Designing a minibinder against a DUF2116 family Zn-ribbon protein

Our target is a DUF2116 family Zn-ribbon domain-containing protein from Bacteroidota: MTASDNKTCLACGKTLKGRVDKKFCDDYCRNNYNNQQKAKGSHSSFVRNINNTLLKNRKILESLLPDAEETAKANKDKLQRLGFHFKYITHLYTTKTGKTYFYCYDYGYLPLEHDWFLIVKKKEE

We start from this minibinder: DPKEKQELRFELYELFFALELRLKQEKSEEAQRIFEEIDKKLKETKKSGSIEAIKEMIEYLKKLQ

The two are predicted to dock like this:
């Protein structure tokens, strides 16, 4: 069967054995290939660091706002202790009343008085 | 409109939490009673979930500012 003879590992080029949908010899080859692709494209170390920081921010906001709740609030000190990076956002949303929400993907925050922040989740459904 | 409803909920909770902070700083029995009434009305608004109920709650909170 010519398909298996033409199928090679995307990382090292060796002929693959096994299922027709197999792409890598092993986890080493798969990890090496994935690391190279990240370094070459939108996954450069600079972009990766920004994305990781945004994901960390999102995880912090998610931890403060359980799925069963509509909103939460947190003080700046608590966000700082959790490692929150206030300047890393994906987008802004300005309401009709002029309030600006800062978003890390689907979680956002609004500055309140006395260094409090309102935490919200964008509902996609 | 889901975007309209979400924007109204943001306005609602911003008003609510700003008022909560002010009333709790007063530390009076009257402020506590007022906050408890507001919290009860908010829970009723959340149970209804309609855009109209949210708008009515927003107007109620604005009058208390």
């Amino acid at each position: 069967m010519t398909a298996s003879d033409n199928k090679t590992c995307l990382a090292c080029g060796k002929t693959l054995k096994g299922r027709v949908d197999k792409k890598f010899c092993d986890d080493y080859c798969r990890n090496n290939y994935n690391n190279q692709q990240k370094a070459k494209g939108s996954h450069s170390s600079f972009v990766r660091n920004i994305n990781n920081t945004l994901l960390k921010n999102r995880k912090i906001l998610e931890s403060l706002l359980p799925d069963a709740e509509e909103t939460a609030k947190a003080n700046k000190d608590k966000l700082q202790r959790l490692g929150f990076h206030f300047k890393y956002i994906t987008h802004l949303y300005t309401t009709k009343t002029g309030k600006t929400y800062f978003y890390c993907y689907d979680y956002g925050y609004l500055p309140l008085e006395h260094d409090w922040f309102l935490i919200v989740k964008k509902k996609e459904e | 409109d889901p975007k309209e409803k979400q924007e109204l909920r943001f306005e609602l909770y911003e008003l609510f939490f700003a008022l909560e902070l002010r009333l709790k700083q007063e530390k009076s029995e009257e402020a506590q009673r007022i906050f408890e009434e507001i919290d009860k009305k908010l829970k009723e608004t959340k149970k209804s979930g309609s855009i109209e109920a949210i708008k009515e709650m927003i107007e109620y909170l604005k009058k208390l500012q």

None of these binders has been made or tested, so every structure and outcome is a prediction.

Mutant 1. We begin with Q6Y, Y13A and L21Y, in the binder's first helix. In the starting design, our reference, Gln6 grazes target Lys121, Lys122 and Lys123, Tyr13 hydrogen-bonds to target Glu70 and touches Thr71, and Leu21 meets target His114. Together the changes seem to do nothing for predicted binding. Tyr6 gains a hydrogen bond to target Tyr103 and Tyr21 adds target Trp116, while Ala13 loses target Glu70. Gains and losses may cancel, and the reference stays.

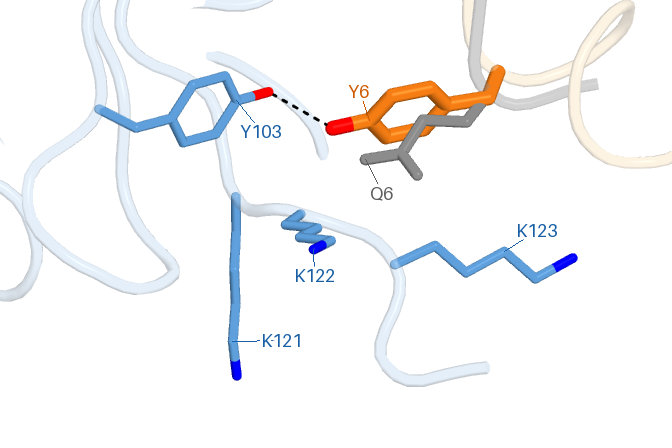
Q6Y beside target Tyr103 and Lys121 to Lys123, with the old side chain gray, the new one orange and target residues blue. The close-ups each come from a single predicted structure, whose polar contacts are dashed; the discussion ignores those that don't recur across predictions.

Mutant 2. F10L replaces a ring resting on Tyr101 and Val120, in the target's strands. Against the target, this form is predicted to perform better than the reference. Leucine keeps both partners and adds target Tyr93, perhaps because a smaller, flexible hydrophobe settles more easily among them. We carry it forward.

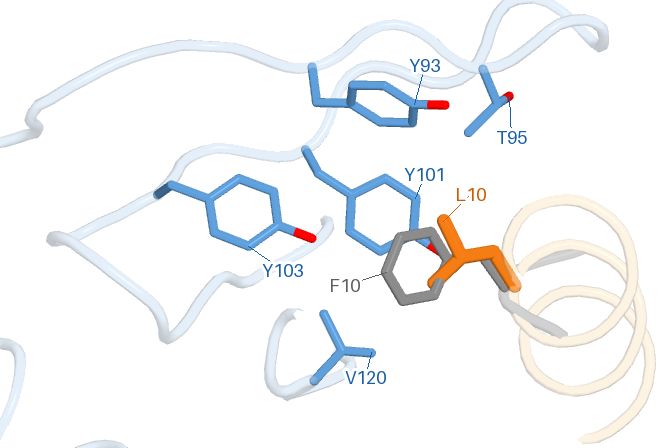
F10L among target Tyr93, Tyr101 and Val120.

Mutant 3. Now take E7N, F17P and E20D. Binder Glu7 hydrogen-bonds to target Tyr93 and the Lys96 backbone, Phe17 lies against target Lys73, Leu112 and Leu118, and Glu20 forms a salt bridge with that lysine. The computed verdict is strongly destabilizing for binding. The binder cannot be placed reliably. Proline may disrupt the helix, and the shorter side chains may miss their partners, but we cannot separate these effects.

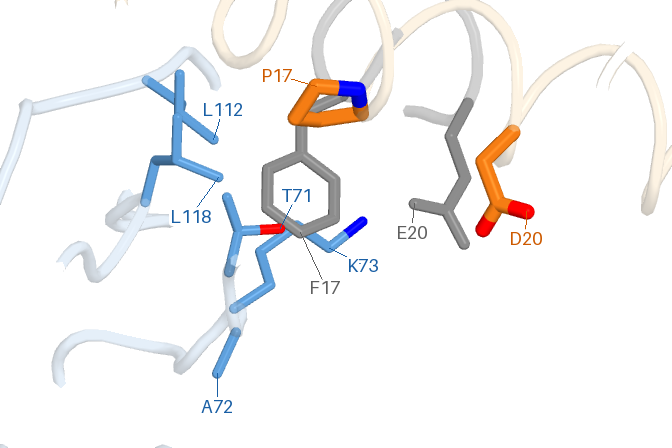
F17P and E20D near target Lys73, Leu112 and Leu118.

Mutant 4. L21K alters a leucine that now touches target Trp116. The change seems to hurt predicted binding. No dependable arrangement emerges, but a charged tip plausibly suits this aromatic patch less than a hydrophobic side chain does.

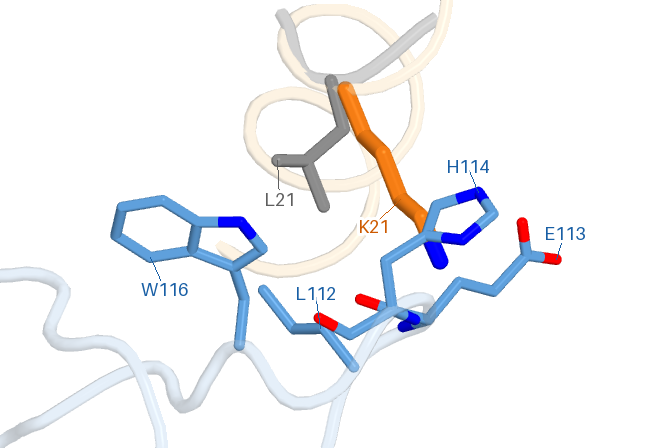
L21K laid onto the reference pose, near target His114 and Trp116.

Mutant 5. I54R takes us to the binder's third helix, where isoleucine has no lasting target contact. This form is expected to perform on a par with the reference. Arginine finds no steady partner either, which probably explains the tie, and we keep isoleucine.

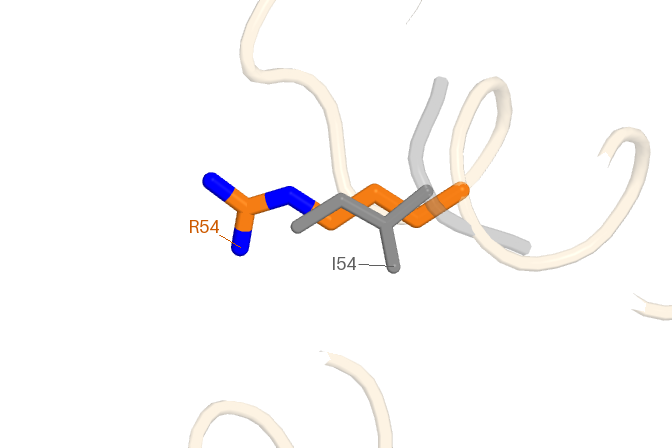
I54R, with no target residue near enough to draw.

Mutant 6. Y13E replaces the tyrosine that hydrogen-bonds to Glu70 and leans on Thr71, in a target loop. The prediction comes out as destabilizing for binding. Glu13 hydrogen-bonds to target Thr71, but brings its negative charge close to target Glu70. Repulsion and the lost contact likely outweigh the new bond.

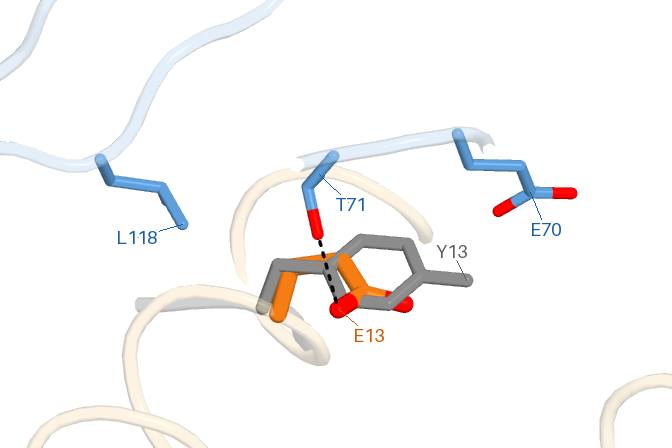
Y13E beside target Glu70, Thr71 and Leu118.

Mutant 7. Consider Q6F, R9I and F17Y. Binder Gln6 brushes target Lys122 and Lys123, Arg9 pairs with target Glu70 but sits near Lys123, and Phe17 covers target Lys73, Leu112 and Leu118. These changes seem to help predicted binding. Phe6 rests on target Lys122, Ile9 on target Glu70, and Tyr17 on target Lys73 and Leu118. Better packing and less repulsion may outweigh losing the salt bridge and binder Tyr13's hydrogen bond. No single change can claim the credit, and all three enter the reference.

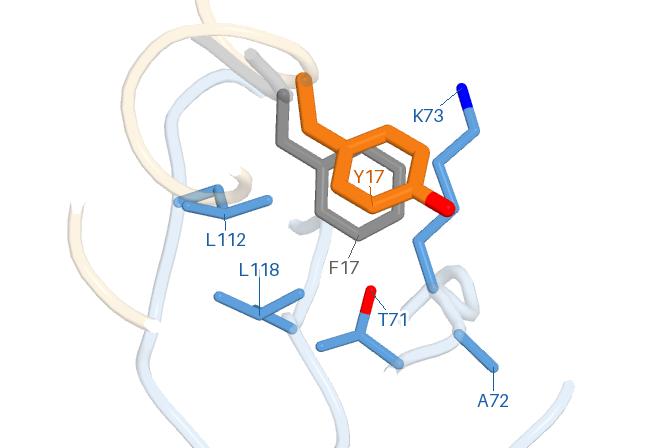
F17Y beside target Lys73, Leu112 and Leu118.

Mutant 8. Next come E7A, I9Y and Y17K. Binder Glu7 holds target Tyr93 and the Lys96 backbone, Ile9 touches target Glu70, and Tyr17 meets target Lys73 and Leu118. This form is predicted to perform far worse than the reference. Its placement is uncertain, but alanine cannot supply glutamate's hydrogen bonds, and Lys17 could repel target Lys73.

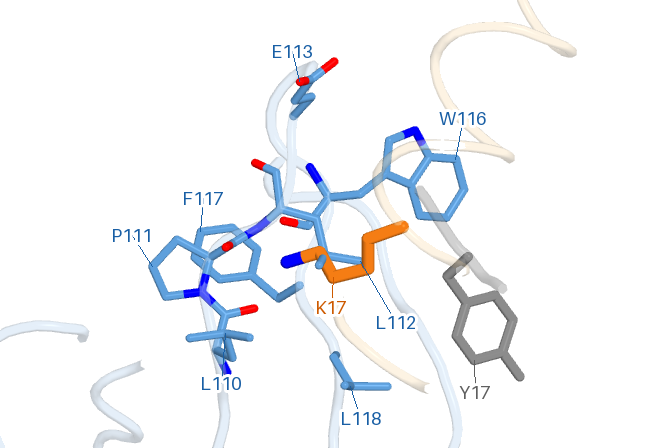
Y17K laid onto the reference pose, near target Leu112, Trp116 and Leu118.

Mutant 9. Here we combine Y17S, L21V and R22N. Binder Tyr17 contacts target Lys73 and Leu118, Leu21 contacts target Trp116, and binder Arg22 has no regular target partner. The modelled verdict is severely destabilizing for binding. We have no trustworthy contacts to inspect, though shrinking two neighbors on one helix face probably removes useful packing.

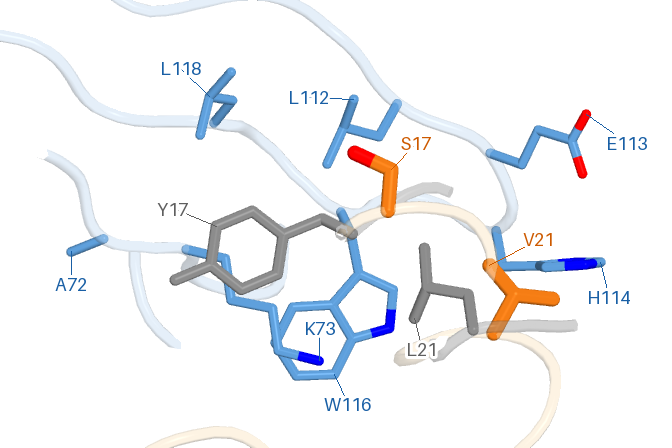
Y17S and L21V laid onto the reference pose, near target Lys73, Trp116 and Leu118.

Mutant 10. Now try P2K, L21Y and I54R. Binder Pro2 and Ile54 make no steady target contact, while Leu21 touches target Trp116. The changes appear to help computed binding. Lys2 reaches target Glu125, Tyr21 lies against target His114, and Arg54 forms a salt bridge with target Glu70. Binder Tyr13 regains its hydrogen bond, while binder Gln25 loses one to target His114. I54R alone made no difference earlier, so the departure of binder Arg9 may have freed its partner, though nothing isolates that effect. This becomes the reference.

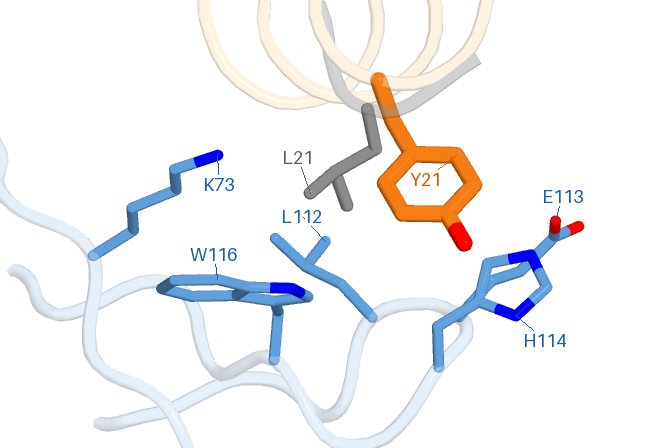
L21Y near target Leu112, His114 and Trp116.

Mutant 11. S50T alters a binder loop serine with no persistent target contact. This form is predicted to perform much like the reference. Threonine does not engage the target either, so its extra methyl group presumably matters little. Serine stays.

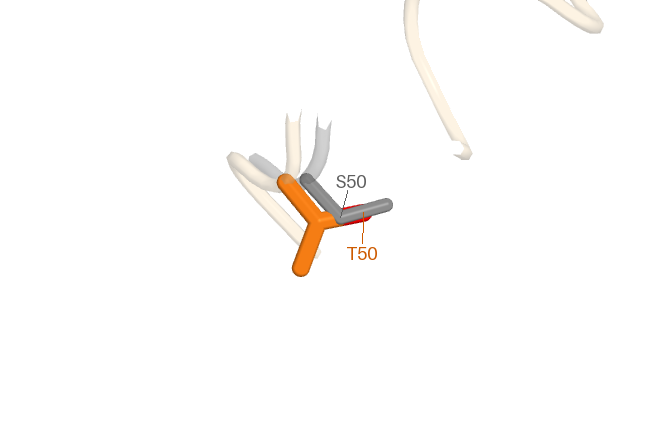
S50T, with no target residue within drawing distance.

Mutant 12. We turn to F6I, I9R and E20K. Binder Phe6 lies along target Lys121 and Lys122, Ile9 meets target Glu70, and Glu20 pairs with target Lys73. Our computed verdict is heavily destabilizing for binding. The complex has no reliable geometry. One suspect is the charge reversal at position 20, which would turn attraction into repulsion.

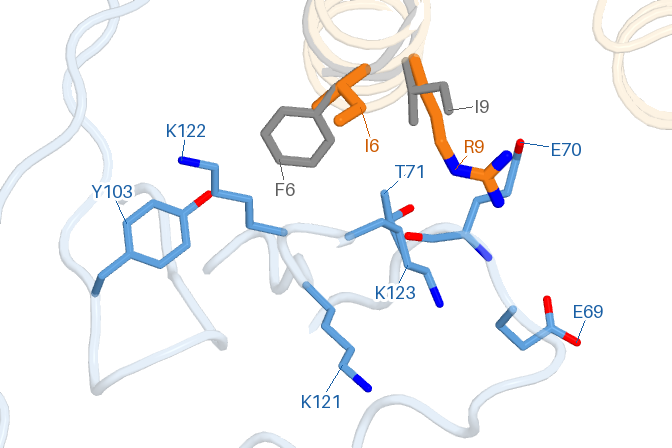
I9R and F6I laid onto the reference pose, near target Glu70 and Lys121 to Lys123.

Mutant 13. Take E7L, L10F and Y13T. Binder Glu7 bonds to target Tyr93 and the Lys96 backbone, Leu10 sits on target Tyr101 and Val120, and Tyr13 spans target Glu70, Thr71 and Leu118. The changes seem to hurt predicted binding badly. Without a credible placement, we can only infer that removing two hydrogen-bonding side chains compounds the return to the less favored phenylalanine.

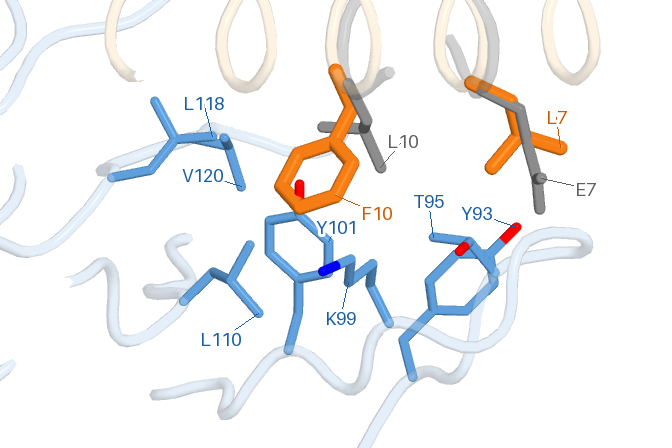
L10F and E7L laid onto the reference pose, near target Tyr93, Tyr101 and Val120.

Mutant 14. Y13K replaces the ring that hydrogen-bonds to target Glu70 and touches Thr71 and Leu118. Against the target, this form is expected to perform worse than the reference. Lysine keeps the latter two contacts but forms no salt bridge with target Glu70. With both charges faring poorly here, tyrosine's shape and hydroxyl probably matter more than charge matching.

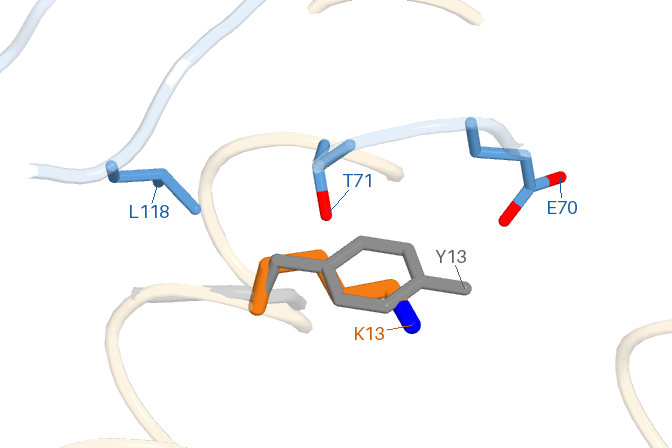
Y13K beside target Glu70, Thr71 and Leu118.

Mutant 15. L10V shortens the side chain lying on target Tyr101 and Val120. The prediction is sharply destabilizing for binding. Valine retains only the tyrosine contact. Binder Phe6 shifts onto target Tyr93 and Val120, and binder Glu14 trades its hydrogen bond to target Tyr101 for a salt bridge with target Lys99. Valine probably lacks the reach to fill this site, and it also suits helices less well.

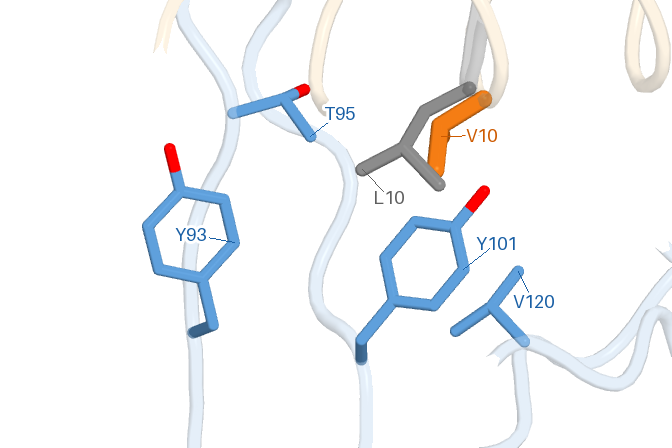
L10V among target Tyr93, Tyr101 and Val120.

Mutant 16. Now we combine F6I, L10F and E14D. Binder Phe6 meets target Lys121 and Lys122, Leu10 meets target Tyr101 and Val120, and Glu14 bonds to target Tyr101 while touching Lys99 and Leu110. These changes appear to hurt modelled binding greatly. The new contacts cannot be trusted, but phenylalanine has already fared worse at position 10, and aspartate may fall short of glutamate's partners.

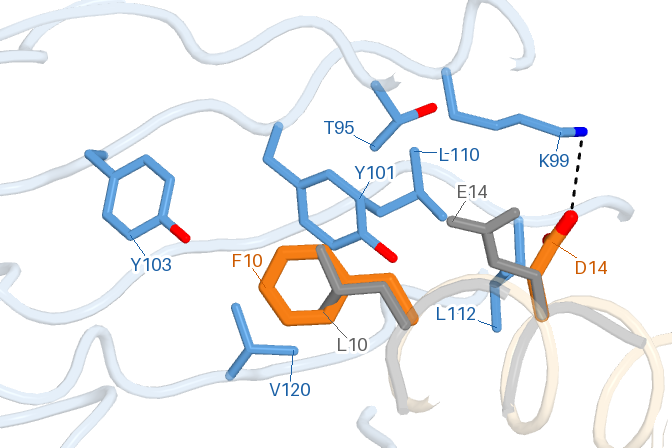
E14D and L10F near target Lys99, Tyr101, Leu110 and Val120.

Mutant 17. E20K, K46I and R54Q span all three binder helices. The old residues form salt bridges with target Lys73, Glu69 and Glu70, respectively. This form is predicted to perform far below the reference. No convincing complex emerges. Losing those charge pairs is a likely cause, though we cannot say which matters most.

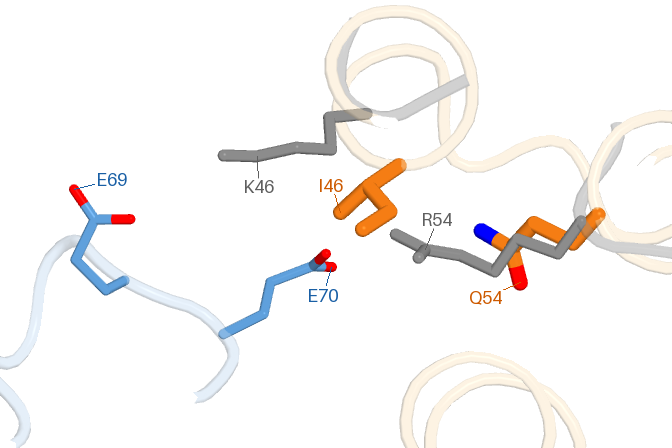
K46I and R54Q laid onto the reference pose, near target Glu69 and Glu70.

Mutant 18. Consider F6V, E7D and L10V. Binder Phe6 touches target Lys121 and Lys122, Glu7 bonds to target Tyr93 and the Lys96 backbone, and Leu10 covers target Tyr101 and Val120. The computed verdict is strongly destabilizing for binding. All three new residues contact target Tyr101, and Asp7 still bonds to target Tyr93, but their links to the target's lysines and Val120 disappear. The shorter side chains probably cannot span this surface, and L10V alone could account for a large loss.

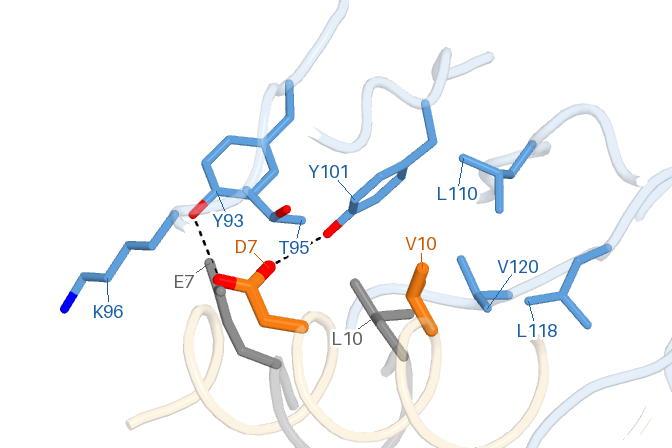
E7D and L10V near target Tyr93, Lys96, Tyr101 and Val120.

The best design is therefore mutant 10, carrying P2K, Q6F, R9I, F10L, F17Y, L21Y and I54R. It is predicted to bind far better than the start, through a confidently modelled interface.

Here is its sequence: DKKEKFELILELYELFYALEYRLKQEKSEEAQRIFEEIDKKLKETKKSGSIEARKEMIEYLKKLQ

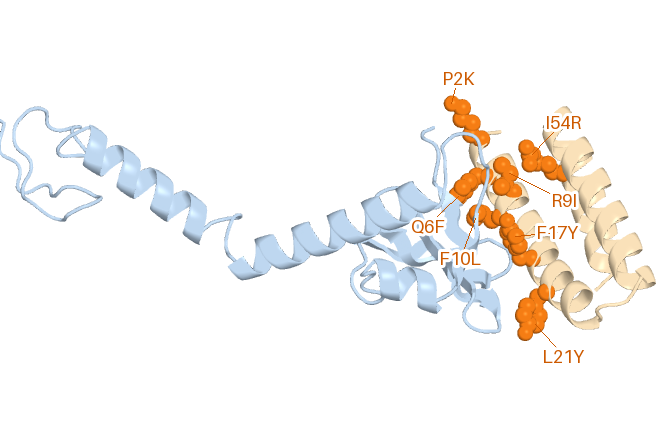
The whole final complex, with the target pale blue, the binder pale orange and side chains that differ from the start as orange spheres.

So what does this target want? The predictions favor a helix laid across its strands, with leucine at position 10 against target Tyr101 and Val120, and tyrosine at 13 reaching target Glu70. Single changes support both choices. On evidence from combined changes, they also favor aromatic rings at binder positions 6, 17 and 21, isoleucine at 9, hydrogen-bonding glutamates at 7 and 14, and a glutamate at 20 facing target Lys73. Positive side chains at 46 and 54 complement target Glu69 and Glu70, while binder Lys2 reaches the target's tail.

The predictions argue against valine or phenylalanine at 10, either charge at 13, and lysine at 21. Less directly, they warn against shortening the interface glutamates, reversing the charge at 20, or replacing the ring at 17 with proline, serine or lysine.